# Fitting a minibinder to a DUF6314 protein

Our target is a DUF6314 domain-containing protein from Rhodobacterales, possibly just one domain of it: MPELQDFEGAWRLTRRIDDRLTGQVLRLTGRAVFAPDGSAPAAGLVYDETGQLEIPGRPPAVATRRYLWRARQRGGAEEIEVLFEDGRFFHALGPGARPGARHDCAPDLYRVRYDFSAWPCWSSRWDVRGPRKNYAMESSYRPES

We start from this 79-residue minibinder: MVLVISLIELLNKILDLIEENAEKLKRKARKEENGKRYAVERLDDGTKLLFIFDPDGVTVKAFSKDPDDPDILELYFPQ

The predicted pose of the binder on its target:
């Protein structure tokens, strides 16, 4: 797993969402930026993504998201904590090239796998299941420039 | 218990509401002095949608009844 500061900068983002309930595929092309948190730059980064979301048969949209990324120590090893933009815990990345995590949002279950084995290119895959949800979301990142 | 809708269902509901609300908003909430118009809608699952209409498009902010729902995001629909 990269250190938190290795993410700082701009990334080209591509994303594919396979919705197994509807059979539809959403695609997003855009940009993700990790920038220092103004109040605590050494301890955290702000993740901002912006992309054009292609929706089958509908006008496209510009989609945005913000998360907070923080380093933490757990069991003598550094982990990366990913928080919602208001600071509530979302999930954490443990050590290794392919860390996994889960996020329970009952009745829904969100599972993620990251892949850093081809750094500086990296990816994430979310698998989401619930009574009204069944989709996979794959995101690929590469350095801008 | 209200079940939270998926991202695709949310996107389709947002787009349907934009189509429905265009004329309604022109009648109800003519522009303020700053030129912005606002609408709020609530979905069956308790999700609140804030529509912000500018001359060049509409911004939609979703607020889930469950704040831990990561399917919620901010969208901008150009004109």
């Amino acid at each position: 797993m990269p250190e938190l500061q290795d993410f700082e900068g701009a990334w080209r983002l591509t994303r594919r969402i396979d919705d197994r309930l509807t059979g539809q595929v959403l695609r997003l092309t855009g940009r993700a930026v990790f920038a220092p948190d103004g109040s605590a730059p050494a301890a955290g980064l702000v993740y901002d993504e912006t992309g054009q979301l292609e929706i089958p048969g509908r006008p496209p949209a510009v989609a945005t998201r913000r998360y907070l990324w923080r380093a933490r120590q757990r069991g003598g090893a550094e982990e990366i904590e990913v928080l919602f933009e208001d600071g509530r815990f979302f999930h954490a990345l443990g050590p290794g090239a392919r860390p996994g995590a889960r996020h329970d949002c009952a009745p829904d279950l969100y599972r993620v796998r990251y892949d850093f084995s081809a750094w500086p290119c990296w990816s994430s895959r979310w698998d989401v299941r619930g009574p009204r949800k069944n989709y996979a979301m794959e995101s690929s990142y590469r350095p801008e420039s | 218990m209200v079940l939270v809708i998926s991202l695709i269902e949310l996107l389709n509901k947002i787009l349907d509401l934009i189509e429905e609300n265009a004329e309604k908003l022109k009648r109800k909430a003519r522009k303020e002095e700053n030129g912005k118009r606002y609408a709020v809608e609530r979905l069956d699952d308790g999700t609140k949608l804030l529509f912000i209409f500018d001359p060049d498009g509409v911004t939609v902010k979703a607020f889930s009844k469950d704040p831990d729902d990561p399917d919620i995001l901010e969208l901008y629909f150009p004109q």

The site has three parts. An exposed strand edge, target A61 to T64, pairs with the binder's fifth strand. An aromatic patch of target F84, F90, H103, Y110 and Y135, flanked by R88 and K133, receives the binder loop from P67 to D71. The binder's first helix lies across target L26, L53, I55 and R58, with its preceding loop against target R132.

Every structure and outcome here is a computer prediction, and none comes from an experiment. We compare each mutant with the template, meaning the best design so far.

## The strand edge and the aromatic patch

Let's begin with E74K. Binder E74 forms a backbone hydrogen bond with target T64. Predicted binding is sharply reduced, and the binder can no longer be placed reliably. Lysine could make the same backbone bond, so its positive charge may be the trouble, on a target strand that already carries R65.

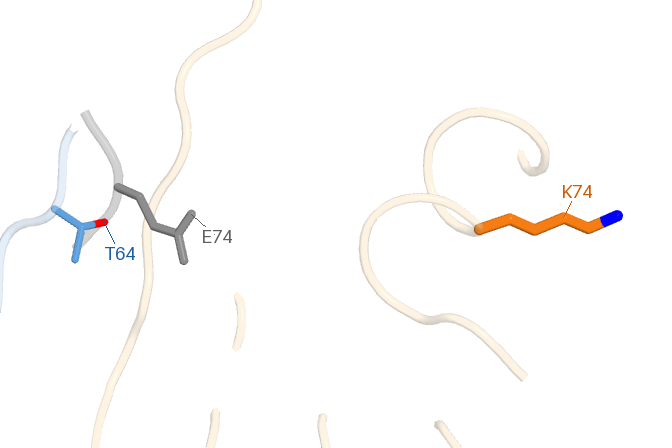
E74K beside target T64, with the old side chain gray, the new one orange and target residues blue. These views use one predicted model apiece and draw its polar contacts as dashes; some don't hold up in repeat predictions, and the text doesn't count them.

Two residues along, we have Y76L. The tyrosine pairs with the backbone of target V62 and also rests against that valine. This edit reduces predicted binding. Leucine keeps only the backbone bond. The position may prefer a flat aromatic ring, though the lost packing need not be the cause.

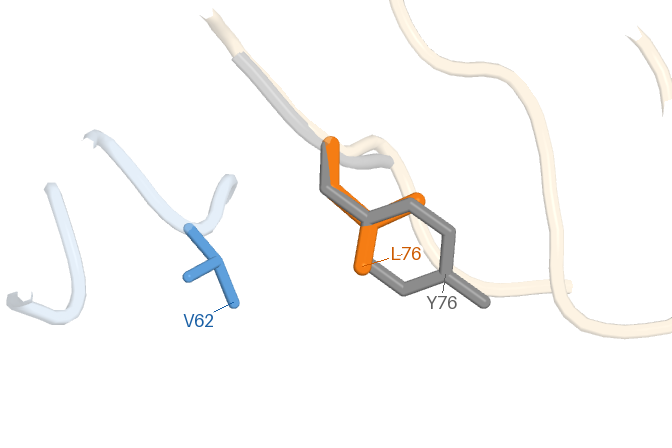
Y76L and target V62.

E74D keeps the charge opposite target T64 and shortens the side chain by one carbon. The result is a large reduction in predicted binding, with no dependable arrangement of the complex. Aspartate is a poor strand former, which could unsettle the backbone pairing.

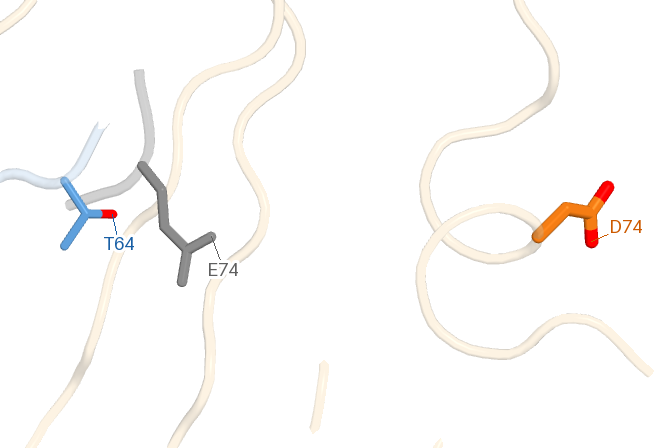
E74D opposite target T64.

Now to the loop, with D68P. Binder D68 makes a salt bridge to target R88, and both touches target H103 and forms a backbone hydrogen bond to it. Predicted binding is greatly reduced, and the binder's position becomes uncertain. Proline removes the charge and restricts the backbone, and either could disturb this anchor.

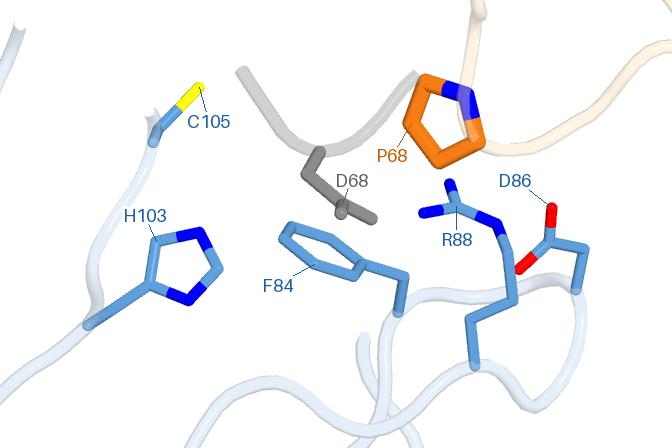
D68P among target F84, R88, H103 and C105.

The next mutant combines P70E and L73E. Binder P70 nestles among target F84, F90, H103 and Y110, while binder L73 only grazes target A63, T64 and R65. Together, the edits severely reduce predicted binding, and no clear complex emerges. Two more charges in an already acidic loop may be hard to accommodate, but we cannot divide the blame.

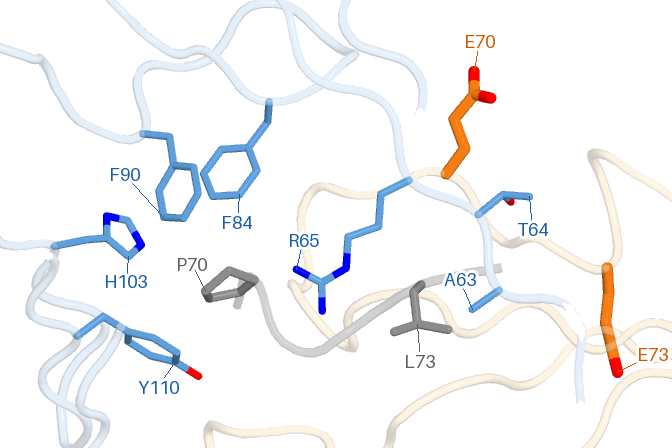
P70E and L73E, with target A63 to R65, F84, F90, H103 and Y110.

What about P70E alone, replacing just the proline on the aromatic patch? Predicted binding is reduced, though less than with the pair, so L73E apparently adds to the damage there. The glutamate still touches target F84 and gains a salt bridge to R88, but it leaves the other three rings and sits near the like charge of target D86. A new ion pair seems poor compensation for that nonpolar fit.

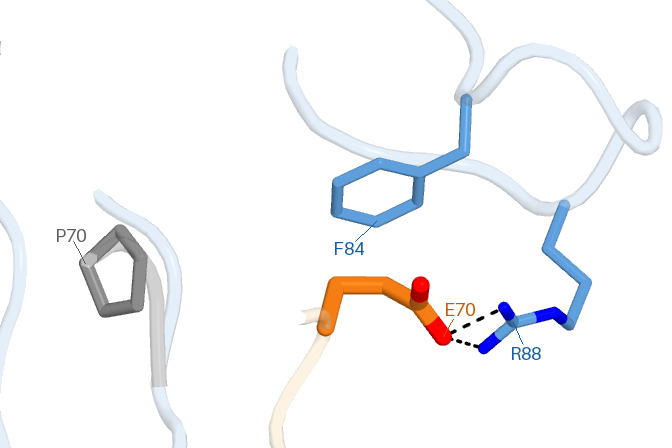
P70E with target F84 and R88.

## The helix and the paired strand

Next come L15N and E74D together. Binder L15 leans on target I55 and R58, and binder E74 pairs with target T64. We see a steep reduction in predicted binding, with no trustworthy placement. E74D does that by itself, so we learn little about the asparagine.

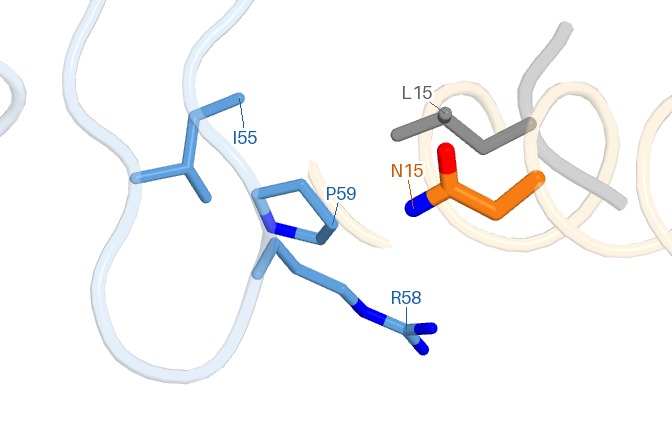
L15N near target I55, R58 and P59.

Y76F takes the hydroxyl off the ring that lies against target V62. Predicted binding is essentially unchanged. Phenylalanine preserves both the backbone bond and the packing, which suggests the hydroxyl is dispensable. The template keeps its tyrosine.

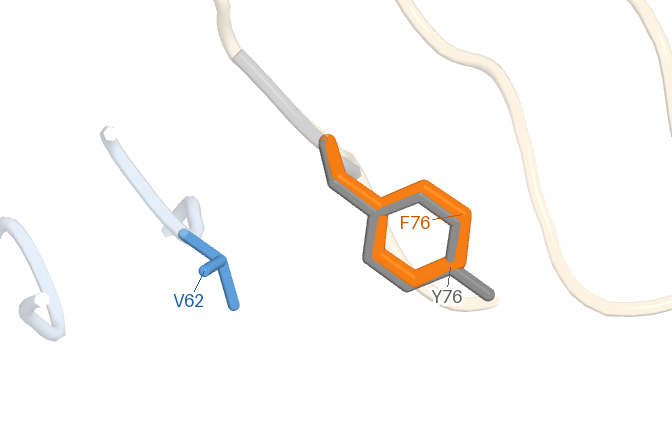
Y76F alongside target V62.

On the helix, E9D shortens a side chain that forms a salt bridge with target R132. This leaves predicted binding about the same. The aspartate finds no lasting partner, while binder L7 and I8 pick up contacts with target L26 and Q24, respectively. Either the bridge contributes little or the new packing offsets its loss. The edit is not kept.

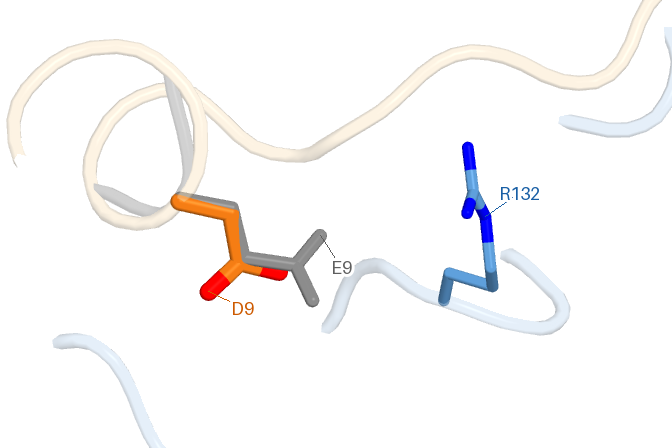
E9D and target R132.

Back on the strand, L75K replaces a leucine that sits against target A63. Predicted binding is strongly reduced, and the complex is left poorly defined. With target L53, A61 and A63 nearby, this is a nonpolar neighborhood, where burying a charge is probably costly.

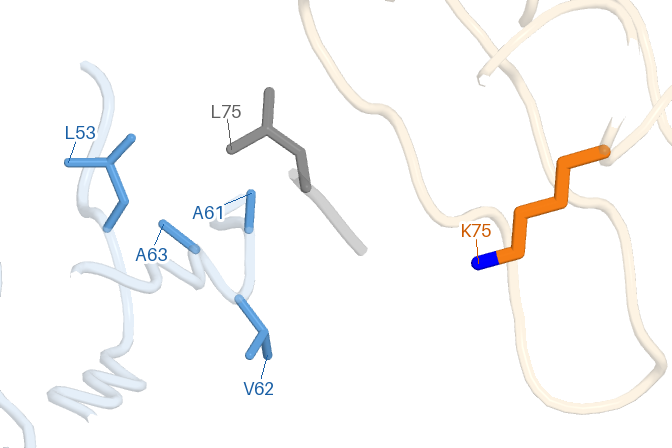
L75K with target L53 and A61 to A63.

## The binder's loops and the strand edge

D68I puts a branched hydrocarbon in place of the aspartate that engages target R88 and H103. Here too, predicted binding is greatly reduced, with no reliable structure of the complex to inspect. Unlike proline, isoleucine keeps its backbone NH, so their shared failure points toward the missing carboxylate.

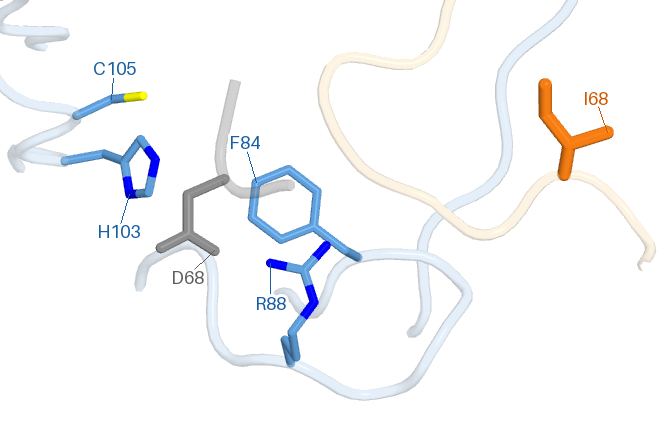
D68I among target F84, R88, H103 and C105.

E74T places a small, neutral side chain at the position paired with target T64. Predicted binding is improved, and this mutant becomes the template. The backbone bond remains, and elsewhere binder S6 and I8 gain packing against target Y135, with I8 also reaching target I17. Threonine branches at its beta carbon and favors strands, so it may steady the pairing while avoiding lysine's charge and aspartate's backbone preferences. Notice that a side chain can matter even where the contact runs through the backbone.

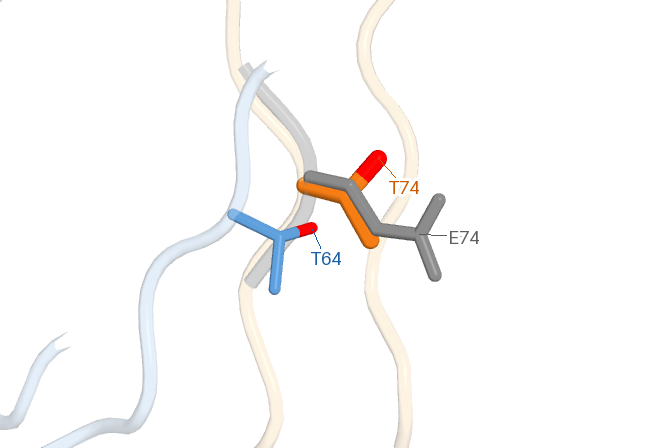
E74T opposite target T64.

Near the binder's N terminus, V4L enlarges a residue that only brushes target R132 and K133. The edit improves predicted binding, so we carry it forward with E74T. Leucine's contacts are still faint, but they extend to target C105 and D108, and binder D66 now rests on C105. Perhaps the longer side chain helps the neighboring loops settle, though these contacts explain the gain only in part.

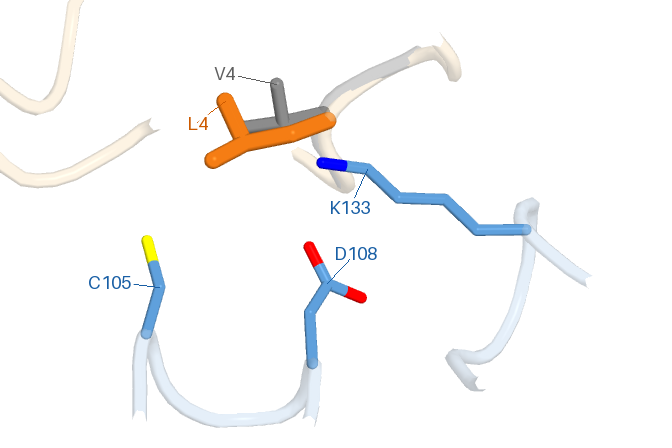
V4L near target C105, D108 and K133.

## The helix face and its neighbors

Now we pair E9D with L75Y, changing the binder residues that meet target R132 and A63, respectively. For this mutant, predicted binding is reduced. Both contacts survive, but binder I8 loses touch with target L26. Since E9D is neutral on the earlier template, the bulky tyrosine is the likelier cause, perhaps by nudging the helix, though it is not tested alone.

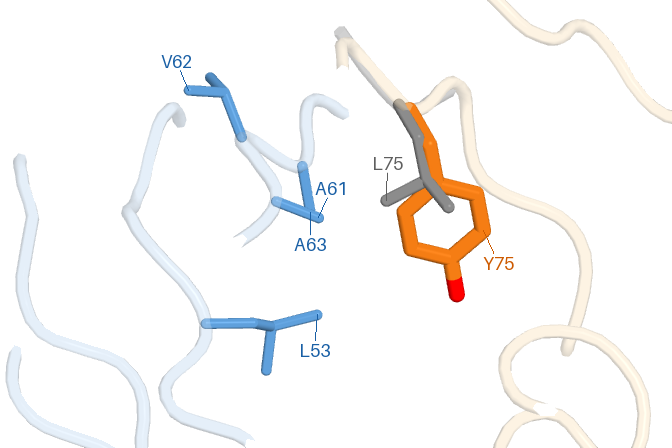
L75Y with target L53 and A61 to A63.

L7I moves the branch point of a helix side chain that lightly skims target I17 and Y135. There is no appreciable change in predicted binding. Isoleucine sits more firmly on Y135, apparently to little effect, and the template stays as it is.

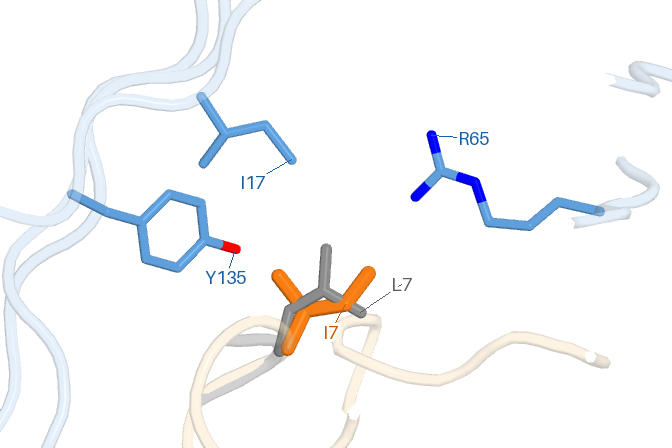
L7I near target I17, R65 and Y135.

Consider L15F with N34D. In the current template, binder L15 lies against target R58, while binder N34, in a loop, has no persistent contact with the target. Predicted binding is improved, and both edits join the template. The phenylalanine spreads across target L53, I55, R58, P59 and A61, whereas binder D34 stays out of contact. A larger ring covering this mostly nonpolar surface is a plausible explanation, but no mutant separates the two edits.

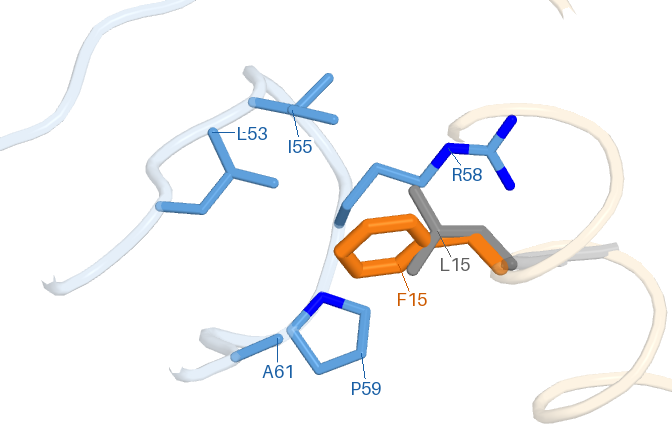
L15F among target L53, I55, R58, P59 and A61.

## The strand edge and the target's tyrosines

Another mutant carries D54S and Y76H. Binder D54 has no regular partner on the target, and binder Y76 has its backbone bond and packing with target V62. Predicted binding is about unchanged, and neither edit is kept. The serine remains out of contact, and histidine retains just the backbone bond. Leucine loses the same packing and fares worse, so ring shape may count for more than that contact, unless D54S is compensating.

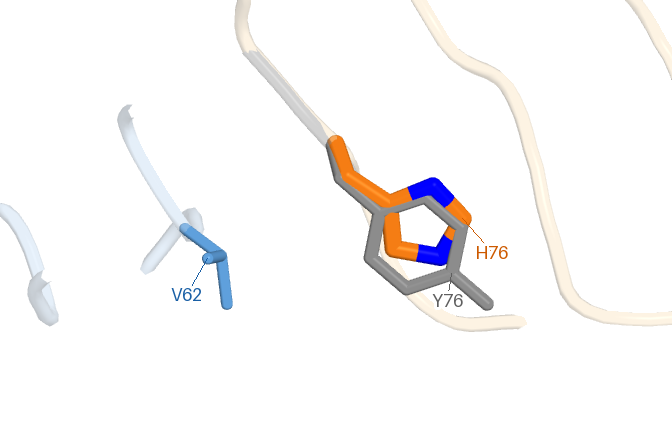
Y76H alongside target V62.

L7S and L75K together replace two binder leucines, the first in glancing contact with target I17, R65 and Y135, the second against target A63. The reduction in predicted binding is large, and the binder has no well-defined seat. L75K alone does as much on the starting design, so the serine's effect remains unknown.

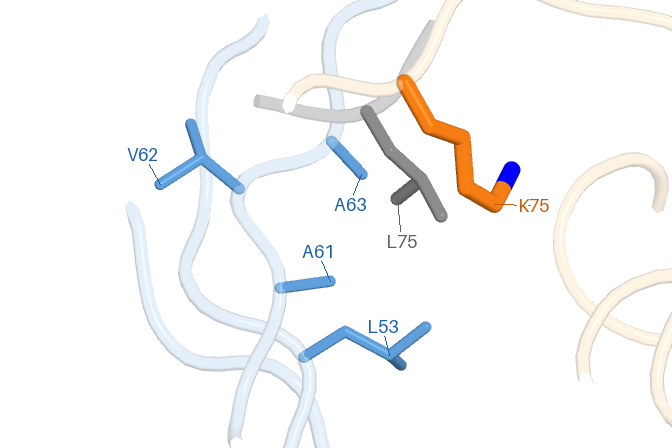
L75K beside target L53, A61, V62 and A63.

In the loop, D71Q exchanges an acid for a longer, neutral amide. Binder D71 hydrogen-bonds to target Y110 and Y135, forms a salt bridge with target K133, and fits closely against all three. Predicted binding is sharply reduced. Glutamine keeps the hydrogen bonds and still touches K133, but the salt bridge and the tyrosine packing disappear, and binder S6 and I8 lose contact with target Y135. Hydrogen bonding alone seems insufficient without aspartate's charge or compact size.

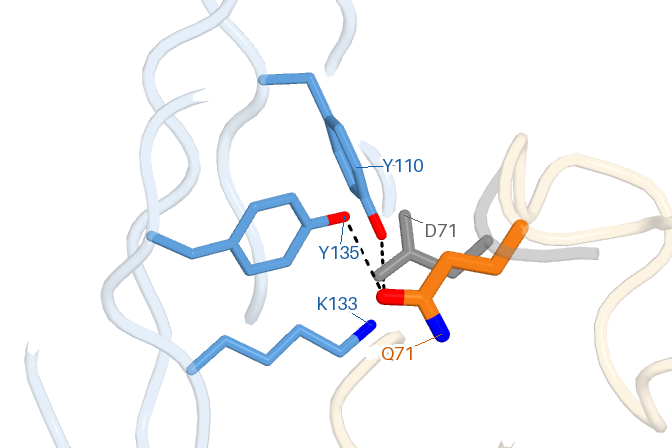
D71Q with target Y110, K133 and Y135.

## The whole interface

The best design carries V4L, L15F, N34D and E74T, and its predicted binding is greatly improved over the start, with a confidently modelled interface. Here is its sequence: MVLLISLIELLNKIFDLIEENAEKLKRKARKEEDGKRYAVERLDDGTKLLFIFDPDGVTVKAFSKDPDDPDILTLYFPQ

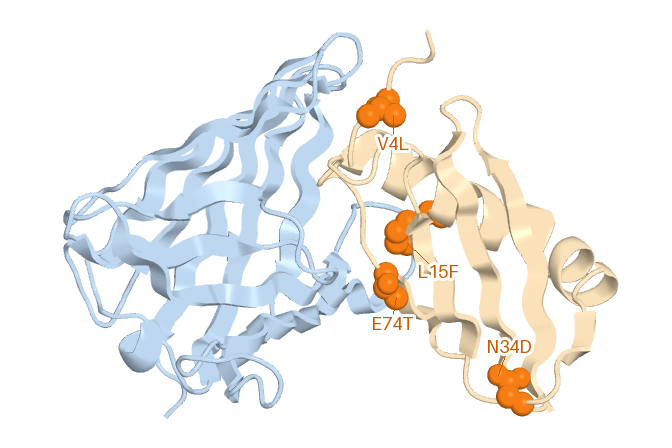
The final complex, with the target pale blue, the binder pale orange and side chains that differ from the start as orange spheres.

So what does this target want? In the binder's loop, the predictions favor aspartates at 68 and 71, facing target R88 and K133, with proline at 70 against the aromatic patch. Along the paired strand, they favor threonine at binder position 74, leucine at 75 and a ring at 76, where tyrosine, phenylalanine and histidine all appear acceptable.

On the helix side, they favor leucine at binder position 4 and probably a large nonpolar ring at 15, remembering that it arrives with N34D. Binder positions 7 and 9 tolerate conservative edits.

The predictions argue against removing the binder's acids at 68 or 71, putting glutamate at 70, or placing lysine or aspartate at 74. They also disfavor lysine, and perhaps a bulky ring, at 75, where the target offers a small nonpolar surface.